Interviewer: The target is profilin, with this sequence: MNQIQSLLNDCLIKTKHVEHAAIIKLKDETVWASTLGFNLQPQHALLLSSAFFKNLLHVRREGLYFKEKHYKCVRADECSIYLKNEDRGLIAVKTDSYILVATYSEGMYPSVCVEAVEKLVYLRKPA

The starting minibinder has this sequence: GEEEEEEVDKLWRNIGKLLTLLIIEESEPGSKRYNQAVEILKIIEEDPEATKEEVEEMFEEFRRANQ

Here is the predicted structure of the unmutated complex.
Amino acid sequence: MNQIQSLLNDCLIKTKHVEHAAIIKLKDETVWASTLGFNLQPQHALLLSSAFFKNLLHVRREGLYFKEKHYKCVRADECSIYLKNEDRGLIAVKTDSYILVATYSEGMYPSVCVEAVEKLVYLRKPA
Amino acid sequence: GEEEEEEVDKLWRNIGKLLTLLIIEESEPGSKRYNQAVEILKIIEEDPEATKEEVEEMFEEFRRANQ
Repeated sequence: MNQIQSLLNDCLIKTKHVEHAAIIKLKDETVWASTLGFNLQPQHALLLSSAFFKNLLHVRREGLYFKEKHYKCVRADECSIYLKNEDRGLIAVKTDSYILVATYSEGMYPSVCVEAVEKLVYLRKPA
Repeated sequence: GEEEEEEVDKLWRNIGKLLTLLIIEESEPGSKRYNQAVEILKIIEEDPEATKEEVEEMFEEFRRANQ
């Protein structure tokens, strides 16, 4: 656990504007790595995968109920879903192989959280 | 100054390490994709002074080689 979790901390948590982060493997919809305290369960990984693959229009219209909170959709497309609940938010970005999900909480800047997440996807994006 | 540039370079080295580990895990051992990712990880781990630009170049080449 270990090296990937440590790198998630170094790349995201250390910015001070990411509360929790995790990587979900698309092939089997499992949590590949997660920062301490996020406590993602299999149903959370399935929900996020389904949001991208099956429910994108629904997410745009109705938002998403995730970990006992209802988030409104700020934007959603095939590669990114940005959600907000008052002062909290969730950013999910998808590549061909995984979903990177990150949250921010009260006092954190959403724009800094988004930037940190997008740096990680930038190197993987197809031309 | 120099401290900020070193922090940016360190961040990008960590980004590069993370991405290569994910690629290694998702790739078939011995495949071209796997071997390229292992090589990139090795270069980053062996060069604690690699810059953001050097990391970006490694991944740009990786993307071209893997279409």

Designer: All structures and outcomes here are computed predictions, untested by experiment.

Interviewer: What does L18A+R63E do to the binder?

Designer: It is expected to reduce affinity greatly. The binder's Leu18, in helix 1, rests against profilin's Ile4, Leu7 and Leu120, while Arg63, in binder helix 3, hydrogen-bonds to the backbone of target Leu123. Alanine removes hydrophobic bulk and glutamate cannot donate that bond. Either could matter, but the variant has no reliable placement to inspect. The starting design stays.

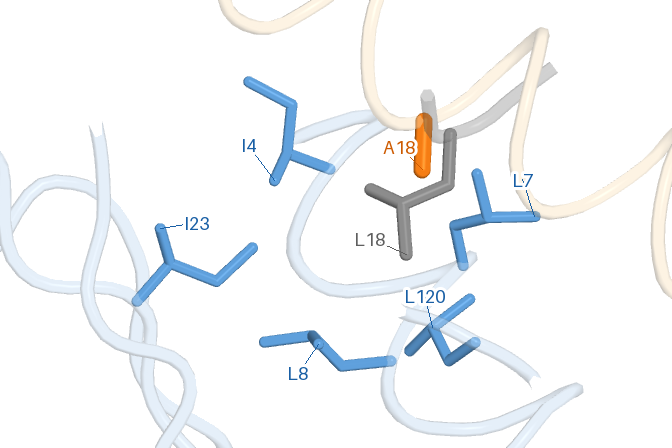
L18A beside target Ile4, Leu7 and Leu120, with the old side chain gray, the new one orange and target residues blue. Each close-up shows one of several predicted models, with close polar atoms joined by dashes; the description keeps to bonds found in a majority of the models.

Interviewer: And L19I+L22A, both in helix 1?

Designer: That is disfavored by the calculation, so it is dropped. Binder Ile19 keeps leucine's contacts with target Leu123 and Arg124. Ala22 still meets profilin's Trp32 and Tyr98 but loses its Ile23. The binder's Leu18 picks up that residue and its Glu56 reaches target Leu123, apparently without making up the difference.

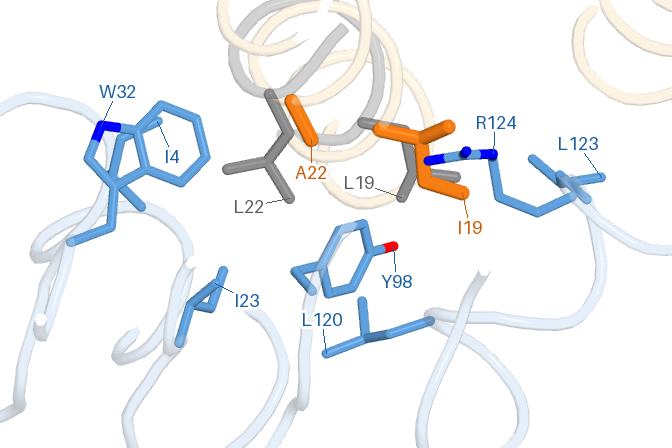
L19I+L22A with target Ile23, Trp32, Tyr98, Leu123 and Arg124.

Interviewer: What about L11I+W12F, earlier in that helix?

Designer: This variant is far less likely to bind, by the model, and is not kept. Binder position 11 loses its hold on target Cys11. The binder's Trp12 spans profilin's Lys119, Tyr122 and Leu123, whereas the smaller phenylalanine reaches only Leu123. Both replacements are hydrophobic, which suggests that shape and reach matter too.

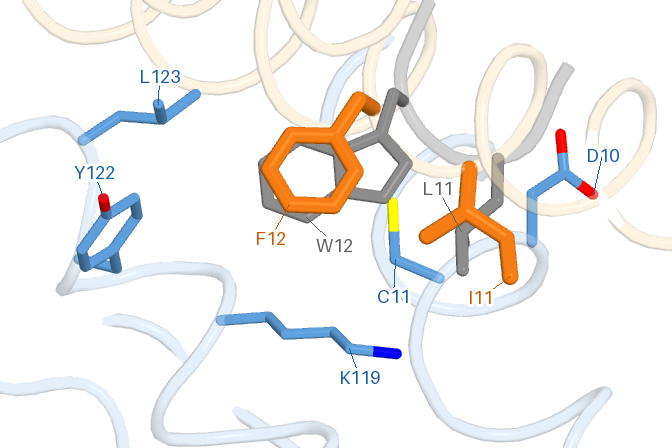
L11I+W12F with target Cys11, Lys119, Tyr122 and Leu123.

Interviewer: How does L18V+L21S fare?

Designer: It is expected to hurt badly, leaving the starting design in place. Valine shortens binder Leu18, which reaches target Ile4, Leu7 and Leu120. Serine puts a small polar group where binder Leu21 covers target Gln3 and Ile4. Lost hydrophobic burial is a plausible cause, though the modelled complex is too uncertain to show it.

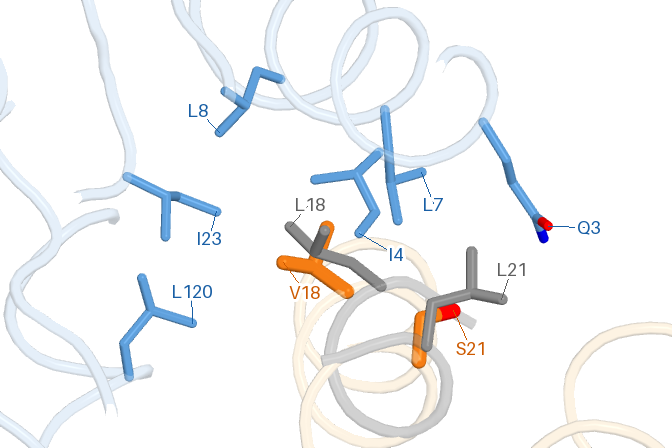
L18V+L21S near target Gln3, Ile4, Leu7 and Leu120.

Interviewer: What happens with E25G+R63H?

Designer: The pair is expected to enhance affinity and gives the best design so far. Binder His63 keeps the hydrogen bond to the backbone of target Leu123 and adds contact with target Lys125 and Pro126. Binder Gly25 gives up a salt bridge to profilin's Lys25 and only grazes its Trp32, while binder Leu22 gains target Ile4. The added packing may outweigh the lost bridge, but neither edit can be credited alone.

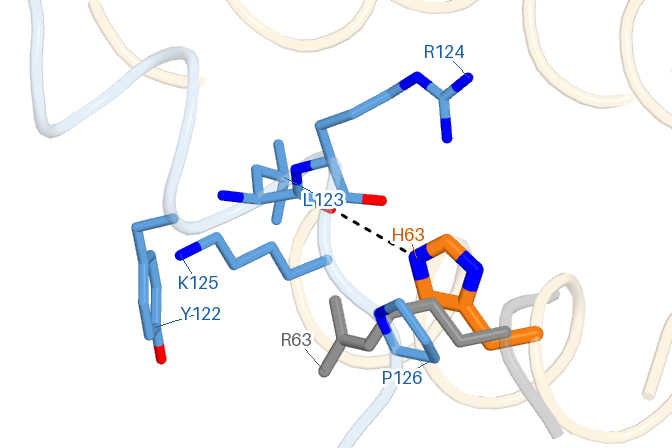
R63H beside target Leu123, Lys125 and Pro126.

Interviewer: From there, what does K17I+L22I do?

Designer: It is computed to be very unfavorable and is discarded. In helix 1, Lys17 lies against target Leu7, and Leu22 fits among target Ile4, Ile23, Trp32 and Tyr98. Isoleucine branches close to the backbone and might fit either site poorly, but no trustworthy arrangement emerges to confirm that.

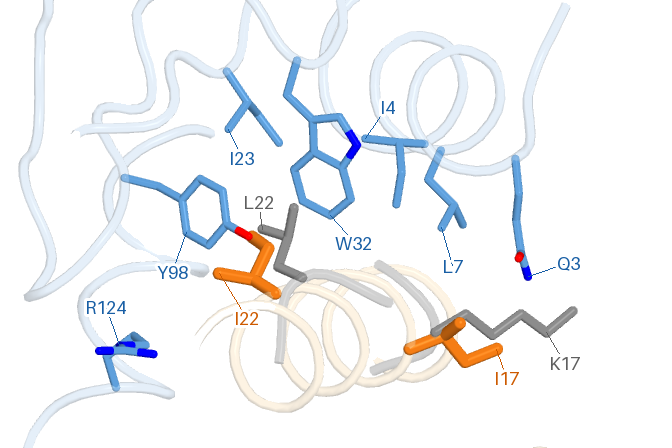
K17I+L22I with target Leu7, Ile23, Trp32 and Tyr98.

Interviewer: And E45V+E56L, in helices 2 and 3?

Designer: The calculation strongly disfavors it, so both glutamates stay. Binder Glu45 only brushes target Gln3, and binder Glu56 hydrogen-bonds to target Tyr122. Leucine cannot make that bond, and the model no longer places the binder with confidence. Such modest contacts do not readily explain so large a setback.

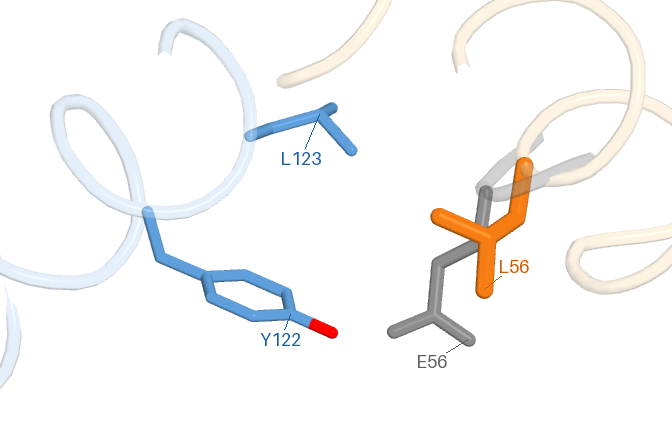
E56L near target Tyr122 and Leu123, with the variant laid onto the earlier design's pose.

Interviewer: What about I15F+L22A?

Designer: A large loss of affinity is expected, and neither edit is kept. Ile15, in binder helix 1, sits among target Cys11, Lys119, Leu120 and Leu123. A phenyl ring may fit awkwardly there, while alanine at binder position 22 offers less surface to target Ile23, Trp32 and Tyr98. The variant's position is uncertain, so this remains inference.

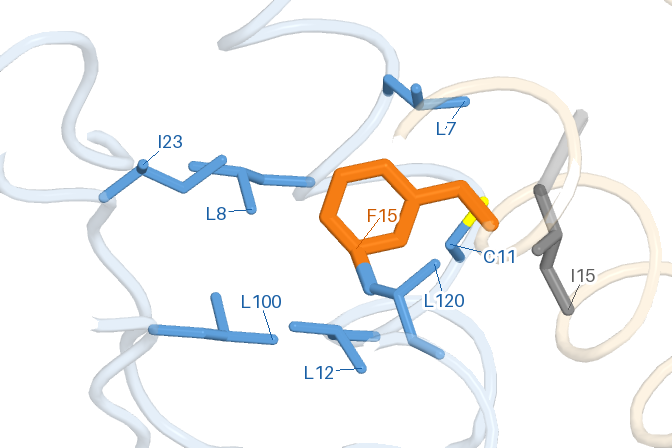
I15F among target Leu7, Leu8, Cys11 and Leu120.

Interviewer: How does L19V+E60K come out?

Designer: It is more likely to bind, by the model, and both edits carry forward. Binder Val19 retains target Leu123 and Arg124 and adds Leu120, so the compact side chain may fit more snugly. Position 60, in binder helix 3, has no lasting target contact before or after. Its charge reversal could still contribute indirectly.

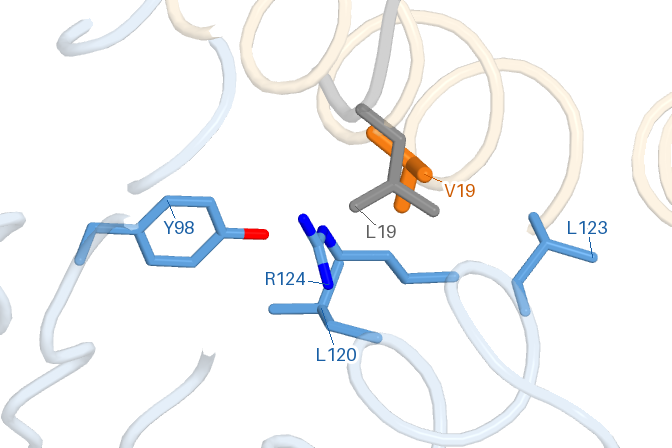
L19V with target Leu120, Leu123 and Arg124.

Interviewer: What does L18V+E56F give?

Designer: It is strongly disfavored by the calculation, and the best design so far stands. Binder Leu18 now nestles against target Ile4, Leu7, Cys11 and Leu120, and binder Glu56 both touches and hydrogen-bonds to target Tyr122. Valine has less reach and phenylalanine cannot supply that bond. Without a dependable complex, their shares are unclear.

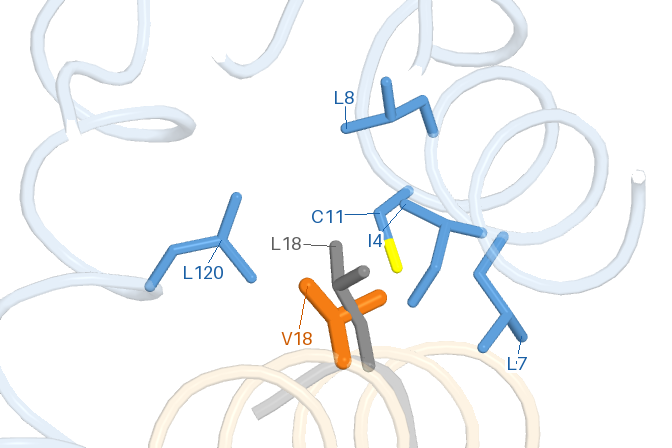
L18V beside target Ile4, Leu7, Cys11 and Leu120.

Interviewer: And I15F+I23W?

Designer: That is expected to hurt considerably and is set aside. Binder Phe15 keeps target Cys11, Lys119 and Leu120 but loses Leu123. Binder position 23 merely goes from skimming target Arg124 to skimming Leu123. The binder's Trp12, Val19 and Glu56 also lose packing against profilin's Lys119, Leu120 and Tyr122, respectively, suggesting that the added bulk disturbs the wider fit.

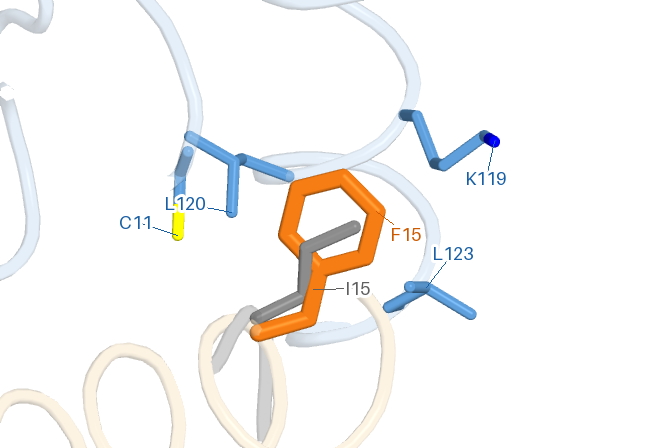
I15F with target Cys11, Lys119, Leu120 and Leu123.

Interviewer: What about R33M+E56K?

Designer: Predicted affinity is essentially unchanged, so the edits are not adopted. Replacing Arg33, in binder helix 2, removes a positive charge near target Arg124, though methionine finds no stable contact. Binder Lys56 still leans on target Tyr122 but loses the hydrogen bond. A gain and a loss may cancel, or both may be small.

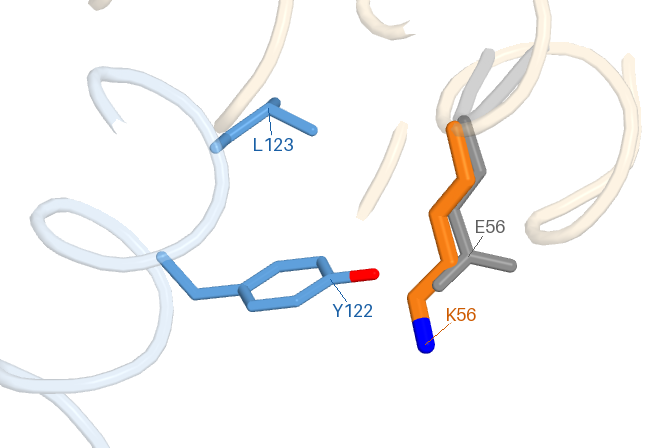
E56K beside target Tyr122 and Leu123.

Interviewer: How does L22M+A50M fare?

Designer: It is computed to be favorable and becomes the best design so far. Binder Met22 keeps target Ile23, Trp32 and Tyr98, reaches Leu100, and makes a backbone hydrogen bond with Tyr98. Its long, flexible side chain plausibly suits this pocket. Elsewhere, binder Leu18 gains target Leu8, binder Gly25 forms a backbone hydrogen bond with target Lys25, and binder Glu45 hydrogen-bonds to target Gln3. Position 50, in a binder loop, makes no persistent contact either way, although its contribution cannot be excluded.

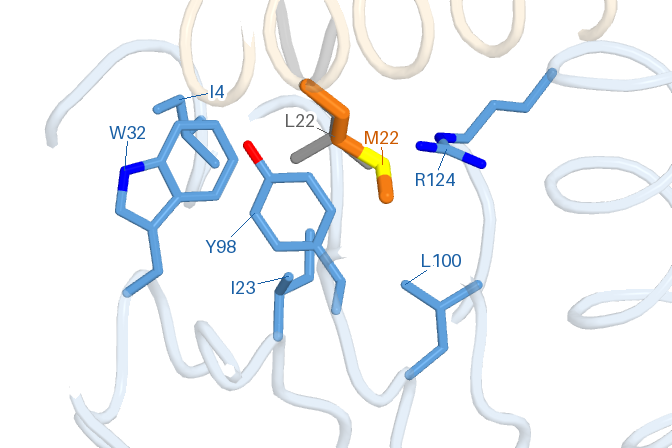
L22M among target Ile23, Trp32, Tyr98 and Leu100.

Interviewer: What happens with G16L+L18M?

Designer: The model makes this variant much less likely to bind, so it is dropped. Binder position 16 hardly reaches target Leu123 with either residue. Binder Met18 keeps target Leu7 and Leu120 but trades Leu8 and Cys11 for Ile4. The binder's Trp12 loses profilin's Lys119 and Tyr122, and its Ile15 also loses Lys119. New packing of binder Glu26 against target Arg124 and binder His63 against target Lys125 apparently cannot compensate.

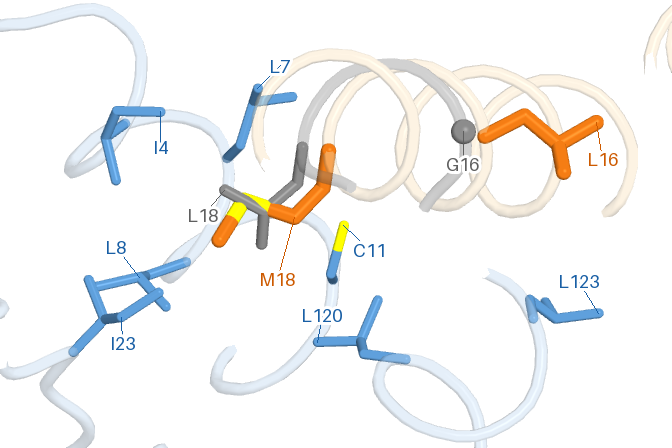
G16L+L18M with target Ile4, Leu7, Leu8, Cys11, Leu120 and Leu123.

Interviewer: And M22Q+E26F?

Designer: Affinity is expected to fall sharply, and neither edit stays. Glutamine brings a polar amide to the hydrophobic pocket that binder Met22 fills. Glu26, in binder helix 1, has a salt bridge with target Arg124 and a hydrogen bond with target Ser97, which a phenylalanine side chain cannot replace. Both changes look costly, though the model settles on no clear binding mode.

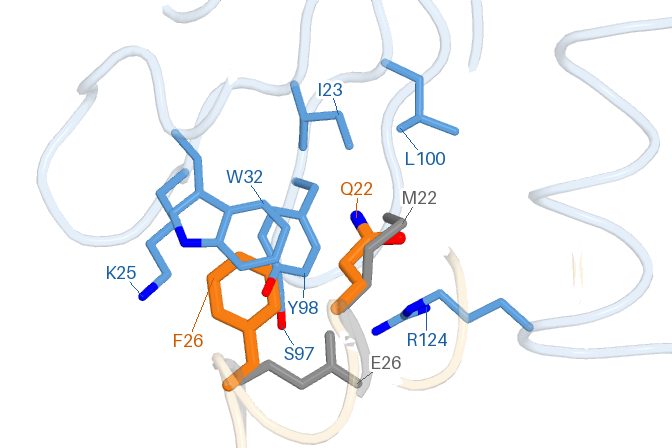
M22Q+E26F near target Trp32, Ser97, Tyr98 and Arg124, with the variant laid onto the earlier design's pose.

Interviewer: What does L18N+G25I do?

Designer: It is computed to be highly unfavorable and is not carried forward. Asparagine is a polar replacement for binder Leu18, which lies among target Leu7, Leu8, Cys11 and Leu120. Isoleucine adds bulk where binder Gly25 makes its backbone hydrogen bond with target Lys25. Buried polarity or crowding could be responsible, but the new contacts cannot be reliably predicted.

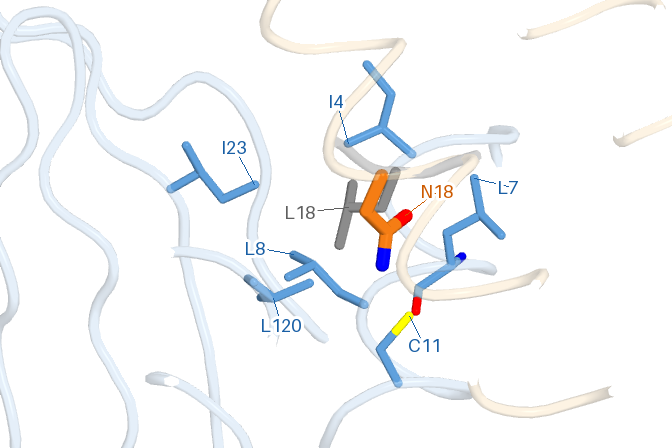
L18N near target Leu7, Leu8, Cys11 and Leu120, with the variant superimposed on the earlier design's pose.

Interviewer: What about N14M+G25V?

Designer: That is expected to hurt a great deal, so the best design so far is unchanged. Asn14, in binder helix 1, touches target Leu7 and Asp10, while methionine keeps only Asp10. Binder Val25 meets target Trp32 but lacks glycine's bond to target Lys25. Binder Met22 loses target Leu100, and binder Glu26 loses its packing against target Ser97 and its backbone bond with Tyr98. A branched residue at binder position 25 may displace this end of the helix, though its effect is not isolated.

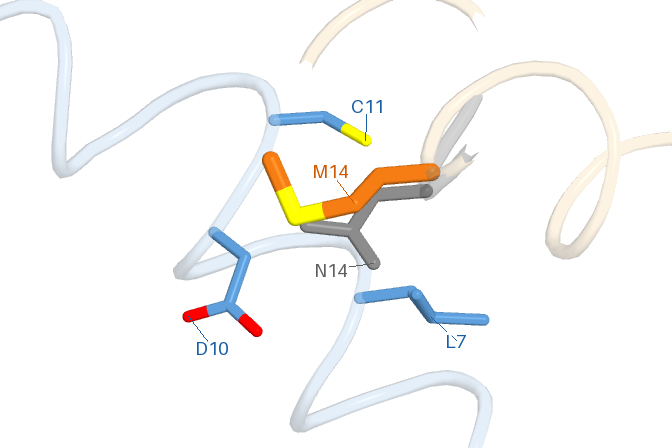
N14M beside target Leu7, Asp10 and Cys11.

Interviewer: Which design is best overall?

Designer: The one carrying L19V+L22M+E25G+A50M+E60K+R63H. By the model, it is far more likely to bind than the starting design, and its interface is predicted with confidence. Its sequence is: GEEEEEEVDKLWRNIGKLVTLMIIGESEPGSKRYNQAVEILKIIEEDPEMTKEEVEEMFKEFHRANQ

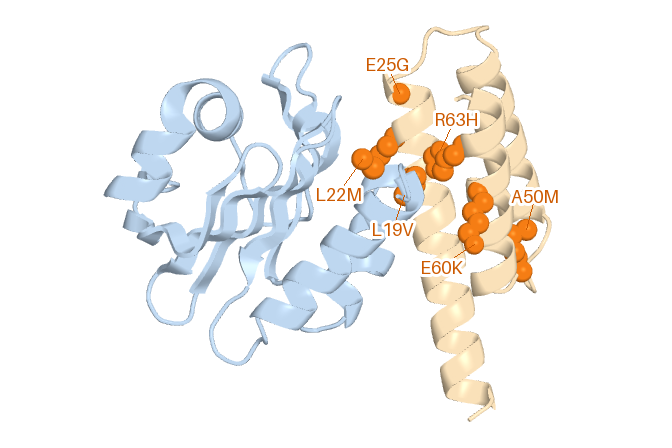
The whole final complex, with profilin pale blue, the binder pale orange and side chains that differ from the start as orange spheres.

Interviewer: So what does profilin want from a binder?

Designer: The predictions favor a closely fitted hydrophobic face on helix 1. The binder's Leu11, Trp12, Ile15, Leu18, Val19 and Leu21 cover the target helices bearing Leu7, Cys11, Leu120 and Leu123. The favored pattern has a broad aromatic ring at 12, aliphatic residues at 15 and 19, leucine at 18, and a flexible methionine at 22 reaching toward target Trp32, Tyr98 and Leu100.

Around that face, they favor glycine at binder position 25 beside target Lys25, and glutamate at 26 for target Ser97 and Arg124. From binder helix 3, Phe59 covers target Leu123, His63 hydrogen-bonds to the nearby target backbone, and position 56 meets target Tyr122 with a long polar side chain.

They disfavor variants that replace binder Leu18, shrink 12, put a ring at 15, make 22 small, polar or branched near the backbone, put valine or isoleucine at 25, or make 26 or 56 hydrophobic. Because the edits all come in pairs, each of these single-position preferences is an inference.